# Shaping a nanobody against a Lachnospiraceae HEPN domain protein

The target is a HEPN domain-containing protein from Lachnospiraceae bacteria, possibly just one domain of it.

Target sequence: MQRIDPERKNHIQEGFILVQPTLLAIAKADLITAERLVDSDNKYIKHQAAYMTQQSIEKTLKYLIDLKTGSQPWGHDLEKLIRLAKSSGILIPETIDKHKTLYSSWEAVTRYYPQAIIRRDMIQKAITATKDWHYRLKNEGIK

Starting nanobody: DVQLQASGGGSVQAGGSLRLSCVASQNLSSSTIVGWYRQVPGSQRERVALILSRRIDYAGSVEGRFTISRDNAKNSIYLQMNNLKPEDSAVYYCRALDNNNYWGQGTQVTVSS

The predicted pose of the binder on its target:
Amino acid sequence: MQRIDPERKNHIQEGFILVQPTLLAIAKADLITAERLVDSDNKYIKHQAAYMTQQSIEKTLKYLIDLKTGSQPWGHDLEKLIRLAKSSGILIPETIDKHKTLYSSWEAVTRYYPQAIIRRDMIQKAITATKDWHYRLKNEGIK
Amino acid sequence: DVQLQASGGGSVQAGGSLRLSCVASQNLSSSTIVGWYRQVPGSQRERVALILSRRIDYAGSVEGRFTISRDNAKNSIYLQMNNLKPEDSAVYYCRALDNNNYWGQGTQVTVSS
Repeated sequence: MQRIDPERKNHIQEGFILVQPTLLAIAKADLITAERLVDSDNKYIKHQAAYMTQQSIEKTLKYLIDLKTGSQPWGHDLEKLIRLAKSSGILIPETIDKHKTLYSSWEAVTRYYPQAIIRRDMIQKAITATKDWHYRLKNEGIK
Repeated sequence: DVQLQASGGGSVQAGGSLRLSCVASQNLSSSTIVGWYRQVPGSQRERVALILSRRIDYAGSVEGRFTISRDNAKNSIYLQMNNLKPEDSAVYYCRALDNNNYWGQGTQVTVSS
């Protein structure tokens, strides 16, 4: 798993400044990747689809919390992030709230549970819920 | 790349008014989210006001007293602050969001009782 480098205070050399994409932009890319992987016959590739779905949900939550508070939270625990989002007045899709413990566990599946079976329909349900969420956010001008 | 320059802060007595301005170095799309945030030293930054494409969101503590606006012809974002209270004292930051996240440098607002 690759962590995003938090280095935002790069030395400016000859006027070069690195522009950082938003977490929502990355979350959308993560979800597209999950969607391209979910129908694989290979269980380890399906684990990647589940992982990318969790990453998409996590980054969406962090982006919305940051939009409401100006501060980006830490961690991968979707239950904790969802609690913080709700306390900030963010509406959480019912499917994601209902399955938050399961979806949260997908962050570590490749490293710690390589033999786990994650059913395709469970991953697709999460992808669909997250895709609907991104669509609703776009309609609110959050893109 | 876009640079945001915030200005208009200062000191004022409670009940007074200030108008903050934020000028972007390039045109911003009408769909770009723009807003103002504030931070008291030692606290987390908080949202003050945002312009979304179809609505404006205010923090509850400032609703009715502050007005955010934008002038696309001047690439500018404004915050009119009326009936200021000591609790409004903070560094105020403007922000622009599309696929990228741009912050202005802060401007200090100090409200004395």

Residues are numbered sequentially along each chain, not by an antibody scheme. Every structure and binding outcome here is computed, not measured.

The site combines a helix end, a loop and the target's tail. At the start, the nanobody's CDR1, CDR2, CDR3 and framework all take part, meeting target Asp66 to Gly70, Val19 and Thr22 in the loop, and Ile142 and Lys143 in the tail. Each step makes swaps in the parent, the best design so far, and is compared with it.

1. What happens with Ile33 to Val in CDR1, plus Leu50 to Trp and Asp57 to Ala in CDR2? The result is a large predicted loss, with no reliable pose. In the parent, Ile33 and Leu50 rest on target Leu67, Ile33 also meets target Ile142, and Asp57 grazes target Lys68. Shrinking one hydrophobic side chain while enlarging another may spoil the fit, but no single swap can be blamed.

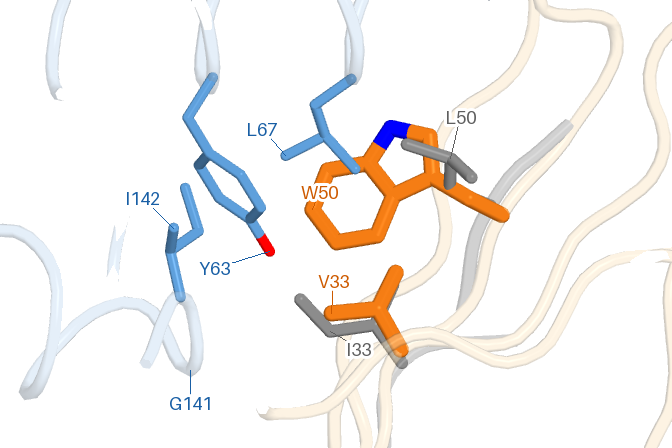
Ile33 to Val and Leu50 to Trp, overlaid on the parent's pose by target Leu67 and Ile142, with old side chains gray, new ones orange and target residues blue. In every panel, a dashed line is a polar contact in that particular model; some don't hold up in repeat predictions, and the text doesn't count them.

2. How does the design fare with Ser31 to Glu in CDR1, and Arg95 to Leu and Asn99 to Tyr in CDR3? It is predicted to bind much more weakly and finds no dependable placement. The parent's Ser31 hydrogen-bonds to target Lys143, and Asn99 pairs backbones with target Thr22. Arg95 makes a salt bridge and a hydrogen bond with target Asp66. Leucine can make neither, a plausible but unisolated cause.

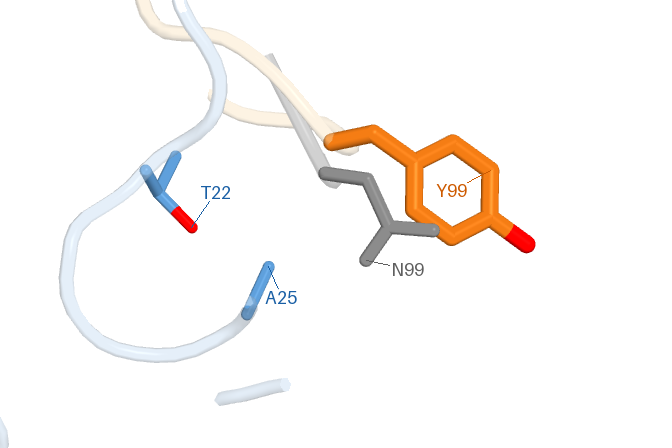
Asn99 to Tyr, overlaid on the parent's pose beside target Thr22 and Ala25.

3. What about Leu50 to Met, with Asn100 to Ile and Asn101 to Arg in CDR3? The modelled interaction gets far weaker, and the pose is uncertain. Leu50 lies against target Leu67, Asn100 against target Val19, and Asn101 only brushes target Gln20 and Thr22. Those contacts do not explain the drop.

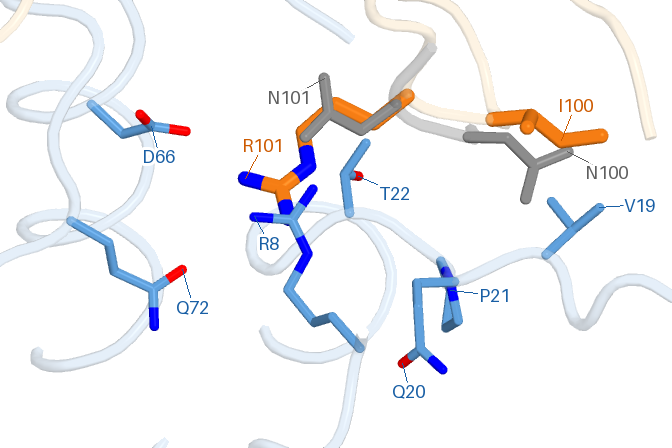
Asn100 to Ile and Asn101 to Arg, overlaid on the parent's pose near target Val19 to Thr22.

4. What does Leu50 to Phe do alone? It gives a predicted gain and becomes the parent. The ring sits on target Leu67 as the leucine did. Meanwhile, binder Arg47 gains a hydrogen bond to the backbone of target Lys68, and binder Leu52 settles on target Ile142. The larger hydrophobic side chain may help by seating its neighbours better.

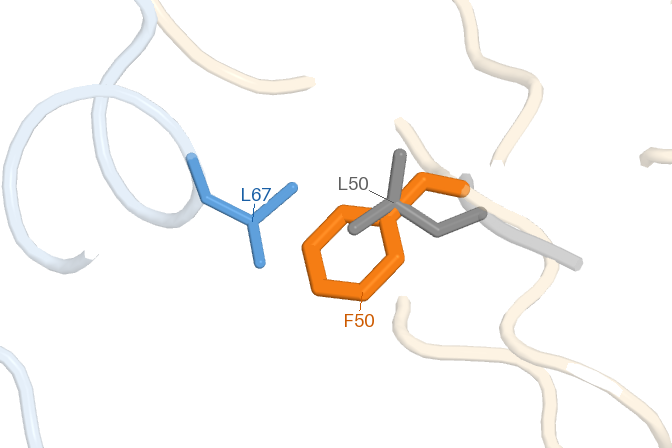
Leu50 to Phe beside target Leu67.

5. How do Asn99 to Gly, Asn100 to Leu and Asn101 to Asp work together? The design is predicted to bind more tightly, and all three carry forward. Positions 99 and 101 keep backbone hydrogen bonds with target Thr22 and Gln20. Leu100 covers target Pro21 as well as Val19, a natural match of nonpolar surfaces. Binder Asp98 gains a salt bridge to target Lys143, and Ser31 adds a backbone hydrogen bond there. Together these seem to outweigh placing Asp101 near the like charge of target Asp66.

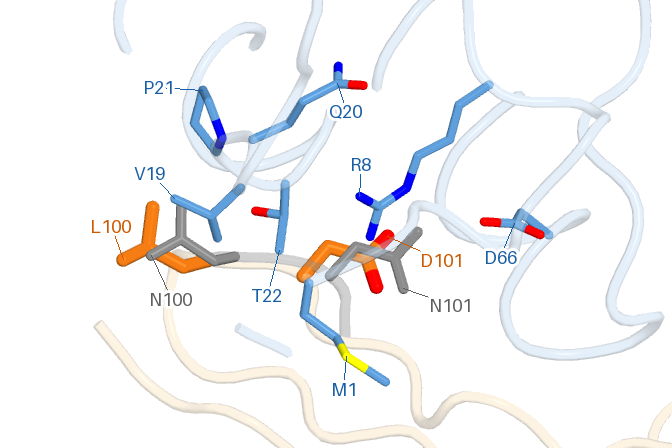
Asn100 to Leu and Asn101 to Asp near target Val19 to Thr22 and Asp66.

6. What follows from Leu52 to Tyr in CDR2? The modelled interaction gets weaker. Leucine touches target Gly141 and Ile142, whereas tyrosine keeps only Ile142. New packing of framework Arg45 and Trp103 on target Pro6 does not compensate. With these neighbours, the ring seems to fit the target's tail less well.

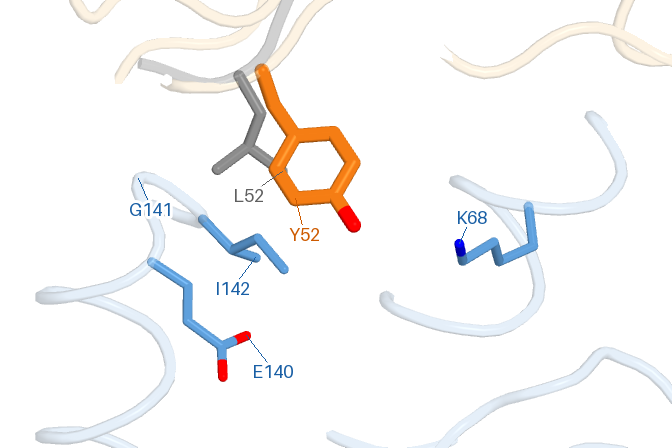
Leu52 to Tyr near target Lys68, Gly141 and Ile142.

7. And Gly99 to Tyr? This is a predicted loss. The backbone bond to target Thr22 survives, and the ring adds packing on target Pro21 and Ala25. However, binder Asp98 loses its packing and salt bridge with target Lys143. Bulk at 99 probably disturbs the residue next door, costing more than it earns.

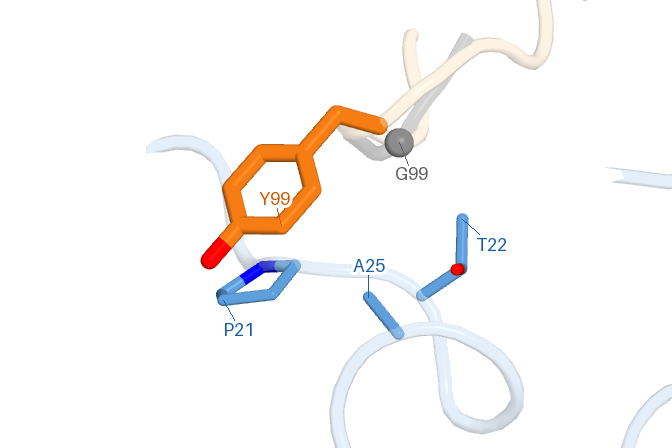
Gly99 to Tyr beside target Pro21, Thr22 and Ala25.

8. What if Gly99 to Tyr comes with Ser31 to Thr and, in CDR2, Arg55 to Gln? Predicted binding is much weaker. Tyr99 packs as before, and Asp98 again lets go of target Lys143. Thr31 keeps a hydrogen bond to that lysine but lacks serine's backbone bond, and Asp101 loses its backbone pairing with target Gln20. Neither residue at 55 holds the target steadily. The extra polar losses may explain the deeper fall.

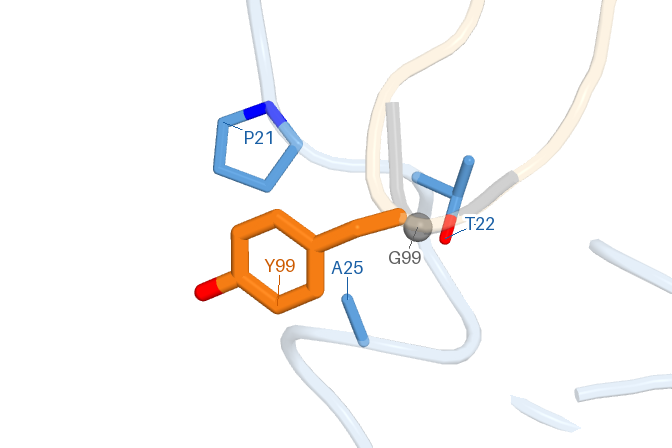
Gly99 to Tyr with target Pro21, Thr22 and Ala25.

9. How does Leu52 to Phe compare with the parent? It brings a large predicted loss. Like tyrosine, phenylalanine keeps target Ile142 and gives up Gly141, and binder Asp98 also stops packing on target Lys143. A ring again seems awkward in this setting, though the contacts only partly explain the size of the drop.

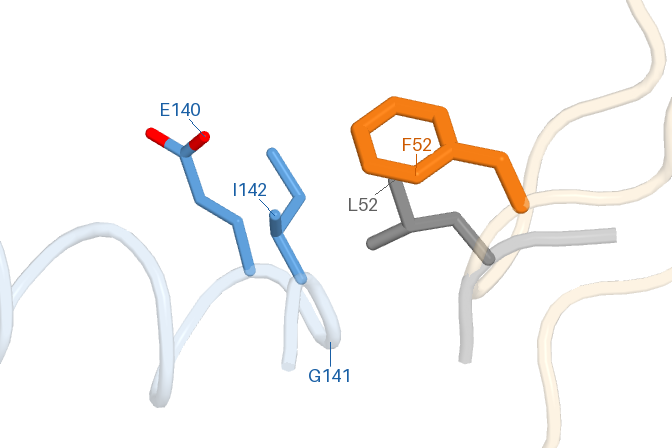
Leu52 to Phe beside target Glu140, Gly141 and Ile142.

10. What comes of Ser31 to Met, Arg54 to His in CDR2 and Tyr102 to His in CDR3? The modelled interaction weakens sharply, leaving no trustworthy pose. Methionine lacks the hydroxyl of Ser31, which hydrogen-bonds to target Lys143, and histidine offers less nonpolar surface than Tyr102, which rests on target Val19. Arg54 has no stable contact to lose. The swaps' effects cannot be separated.

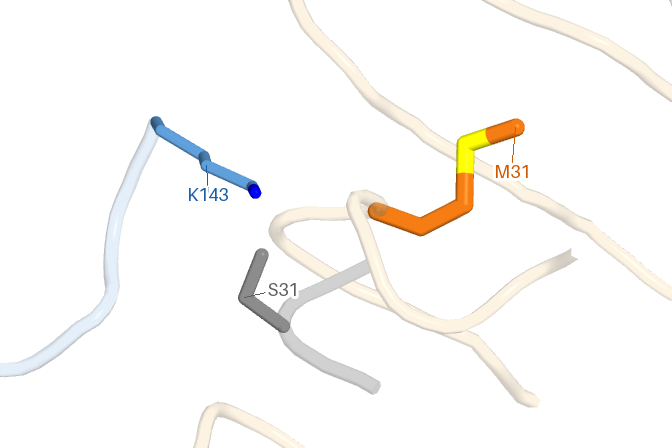
Ser31 to Met, overlaid on the parent's pose beside target Lys143.

11. Where do Gly99 to Arg, Leu100 to Met and Asp101 to Pro lead? They lead to a large predicted loss. The backbone bonds to target Thr22 and Gln20 vanish, and Arg99 merely skims the loop. Met100 trades target Val19 and Pro21 for Gln20, while Asp98 comes off target Lys143. Proline has no backbone NH and restricts the chain's shape, so it may help break the pairing.

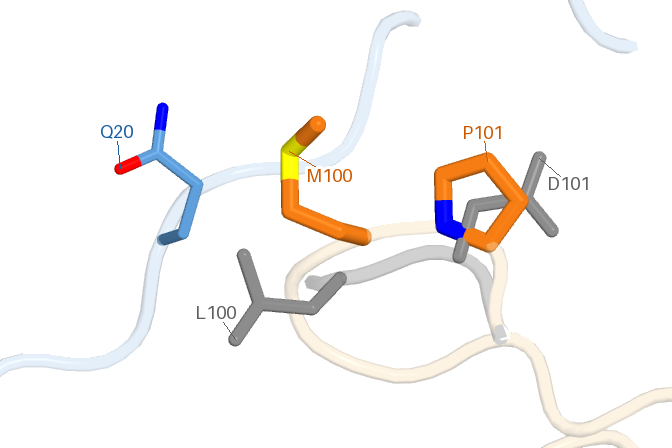
Leu100 to Met and Asp101 to Pro near target Gln20, with the parent overlaid on the variant's pose.

12. What is the effect of Phe50 to Leu, Leu52 to Tyr and Asp57 to Glu together? The modelled interaction gets stronger, and this becomes the parent. Leu50 stays on target Leu67. Tyr52 leaves target Gly141 and keeps Ile142, but now also packs on target Lys68 and hydrogen-bonds to it. Glu57 retains aspartate's salt bridge to that lysine and adds packing. Binder Leu97 and Trp103 gain contact with target Thr22 and Pro6 respectively, although Ser31 loses its backbone bond. Tyr52 alone was a predicted loss in step 6, so its value appears to depend on its neighbours: a smaller residue at 50 may give it room, or the longer acid may position the lysine.

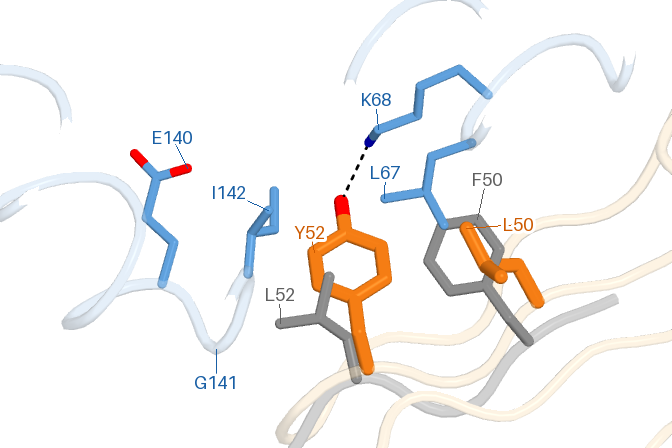
Leu52 to Tyr and Phe50 to Leu near target Leu67, Lys68 and Ile142.

13. How about Glu57 to Asp, Leu100 to His and Asp101 to Thr? The design is predicted to bind far more weakly, and its pose shifts. Asp57 loses hold of target Lys68, His100 moves from target Val19 and Pro21 to Gln20, and Thr101 makes no lasting contact. Ser31 also releases target Lys143. Aspartate at 57 reached the lysine in an earlier parent, so its shortness alone is an incomplete explanation.

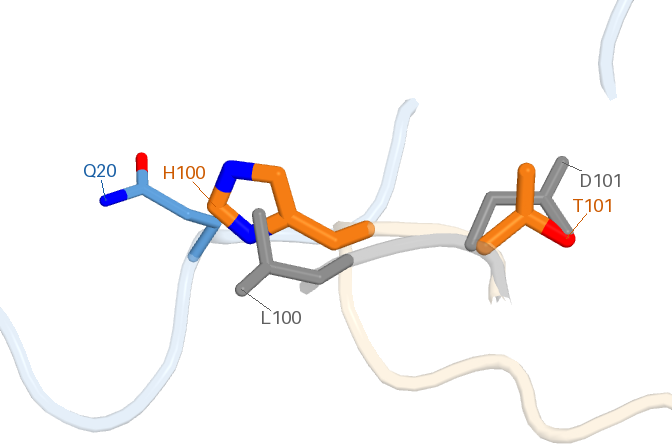
Leu100 to His and Asp101 to Thr near target Gln20, with the parent overlaid on the variant's pose.

14. What do Leu50 to Trp and, in CDR3, Leu97 to Met and Leu100 to Tyr produce? The predicted loss is large, and no convincing pose emerges. In the parent, Leu50 covers target Leu67, Leu97 covers target Thr22 and Tyr63, and Leu100 covers target Val19 and Pro21. Larger or longer side chains may overfill these patches. Trp50 also featured in step 1, but again with other swaps.

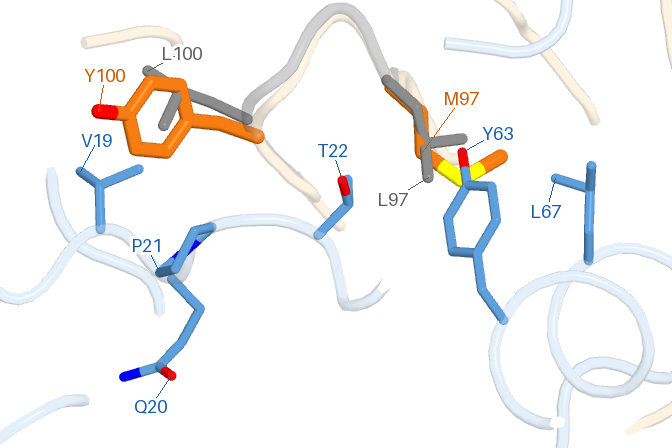
Leu100 to Tyr and Leu97 to Met near target Val19 to Thr22, Tyr63 and Leu67.

15. What does Arg55 to Lys do? Predicted binding is about the same, and the parent stays. Neither side chain touches the target consistently and the positive charge is preserved, so there is probably little to change.

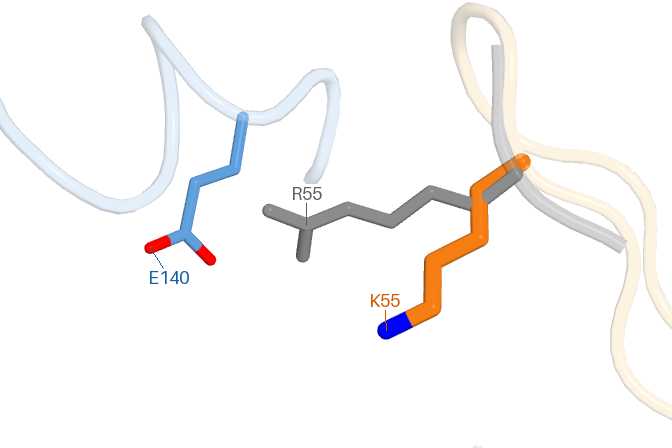
Arg55 to Lys with target Glu140.

16. And Asp101 to Thr alone? It is predicted to bind more weakly. Threonine keeps the backbone bond with target Gln20 and removes the like charge near target Asp66, but its packing moves from target Thr22 to Gln20. Aspartate's fit in the loop seems to matter more than the repulsion.

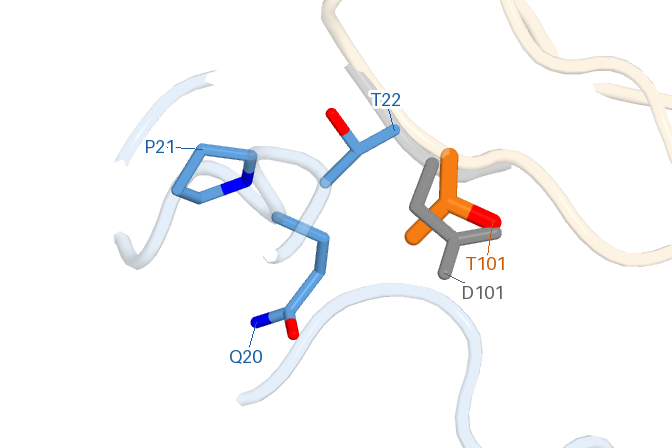
Asp101 to Thr beside target Gln20, Pro21 and Thr22.

The best design overall comes from step 12. It differs from the start at Tyr52, Glu57, Gly99, Leu100 and Asp101, has a confidently modelled interface, and is predicted to bind far more tightly.

Final nanobody: DVQLQASGGGSVQAGGSLRLSCVASQNLSSSTIVGWYRQVPGSQRERVALIYSRRIEYAGSVEGRFTISRDNAKNSIYLQMNNLKPEDSAVYYCRALDGLDYWGQGTQVTVSS

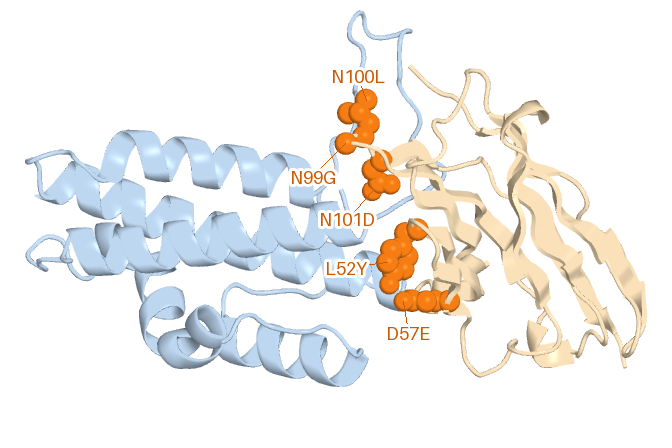
The whole final complex, with the target pale blue, the nanobody pale orange and side chains that differ from the start as orange spheres.

What does this target want? At its helix end, the predictions favor a moderate hydrophobic residue at binder position 50 on target Leu67, and Arg95 opposite target Asp66. They favor Tyr52 and Glu57 around target Lys68, as a set with Leu50. Framework Tyr37, Arg45 and Arg47 add hydrogen bonds along this stretch, while Tyr93 and Trp103 cover target Pro6.

At the target's Val19 to Thr22 loop, they favor leucines at binder positions 97 and 100, with Gly99 and Asp101 pairing backbones. At target Lys143, they favor a small hydroxyl residue, Ser31, and an acid, Asp98.

The predictions argue against bulk at 99, threonine at 101, and a ring at 52 beside Phe50 and Asp57. Tryptophan at 50, proline at 101 and removing Arg95 are also suspect, though tried only in combinations. Added packing is not expected to help when it costs a neighbour's salt bridge.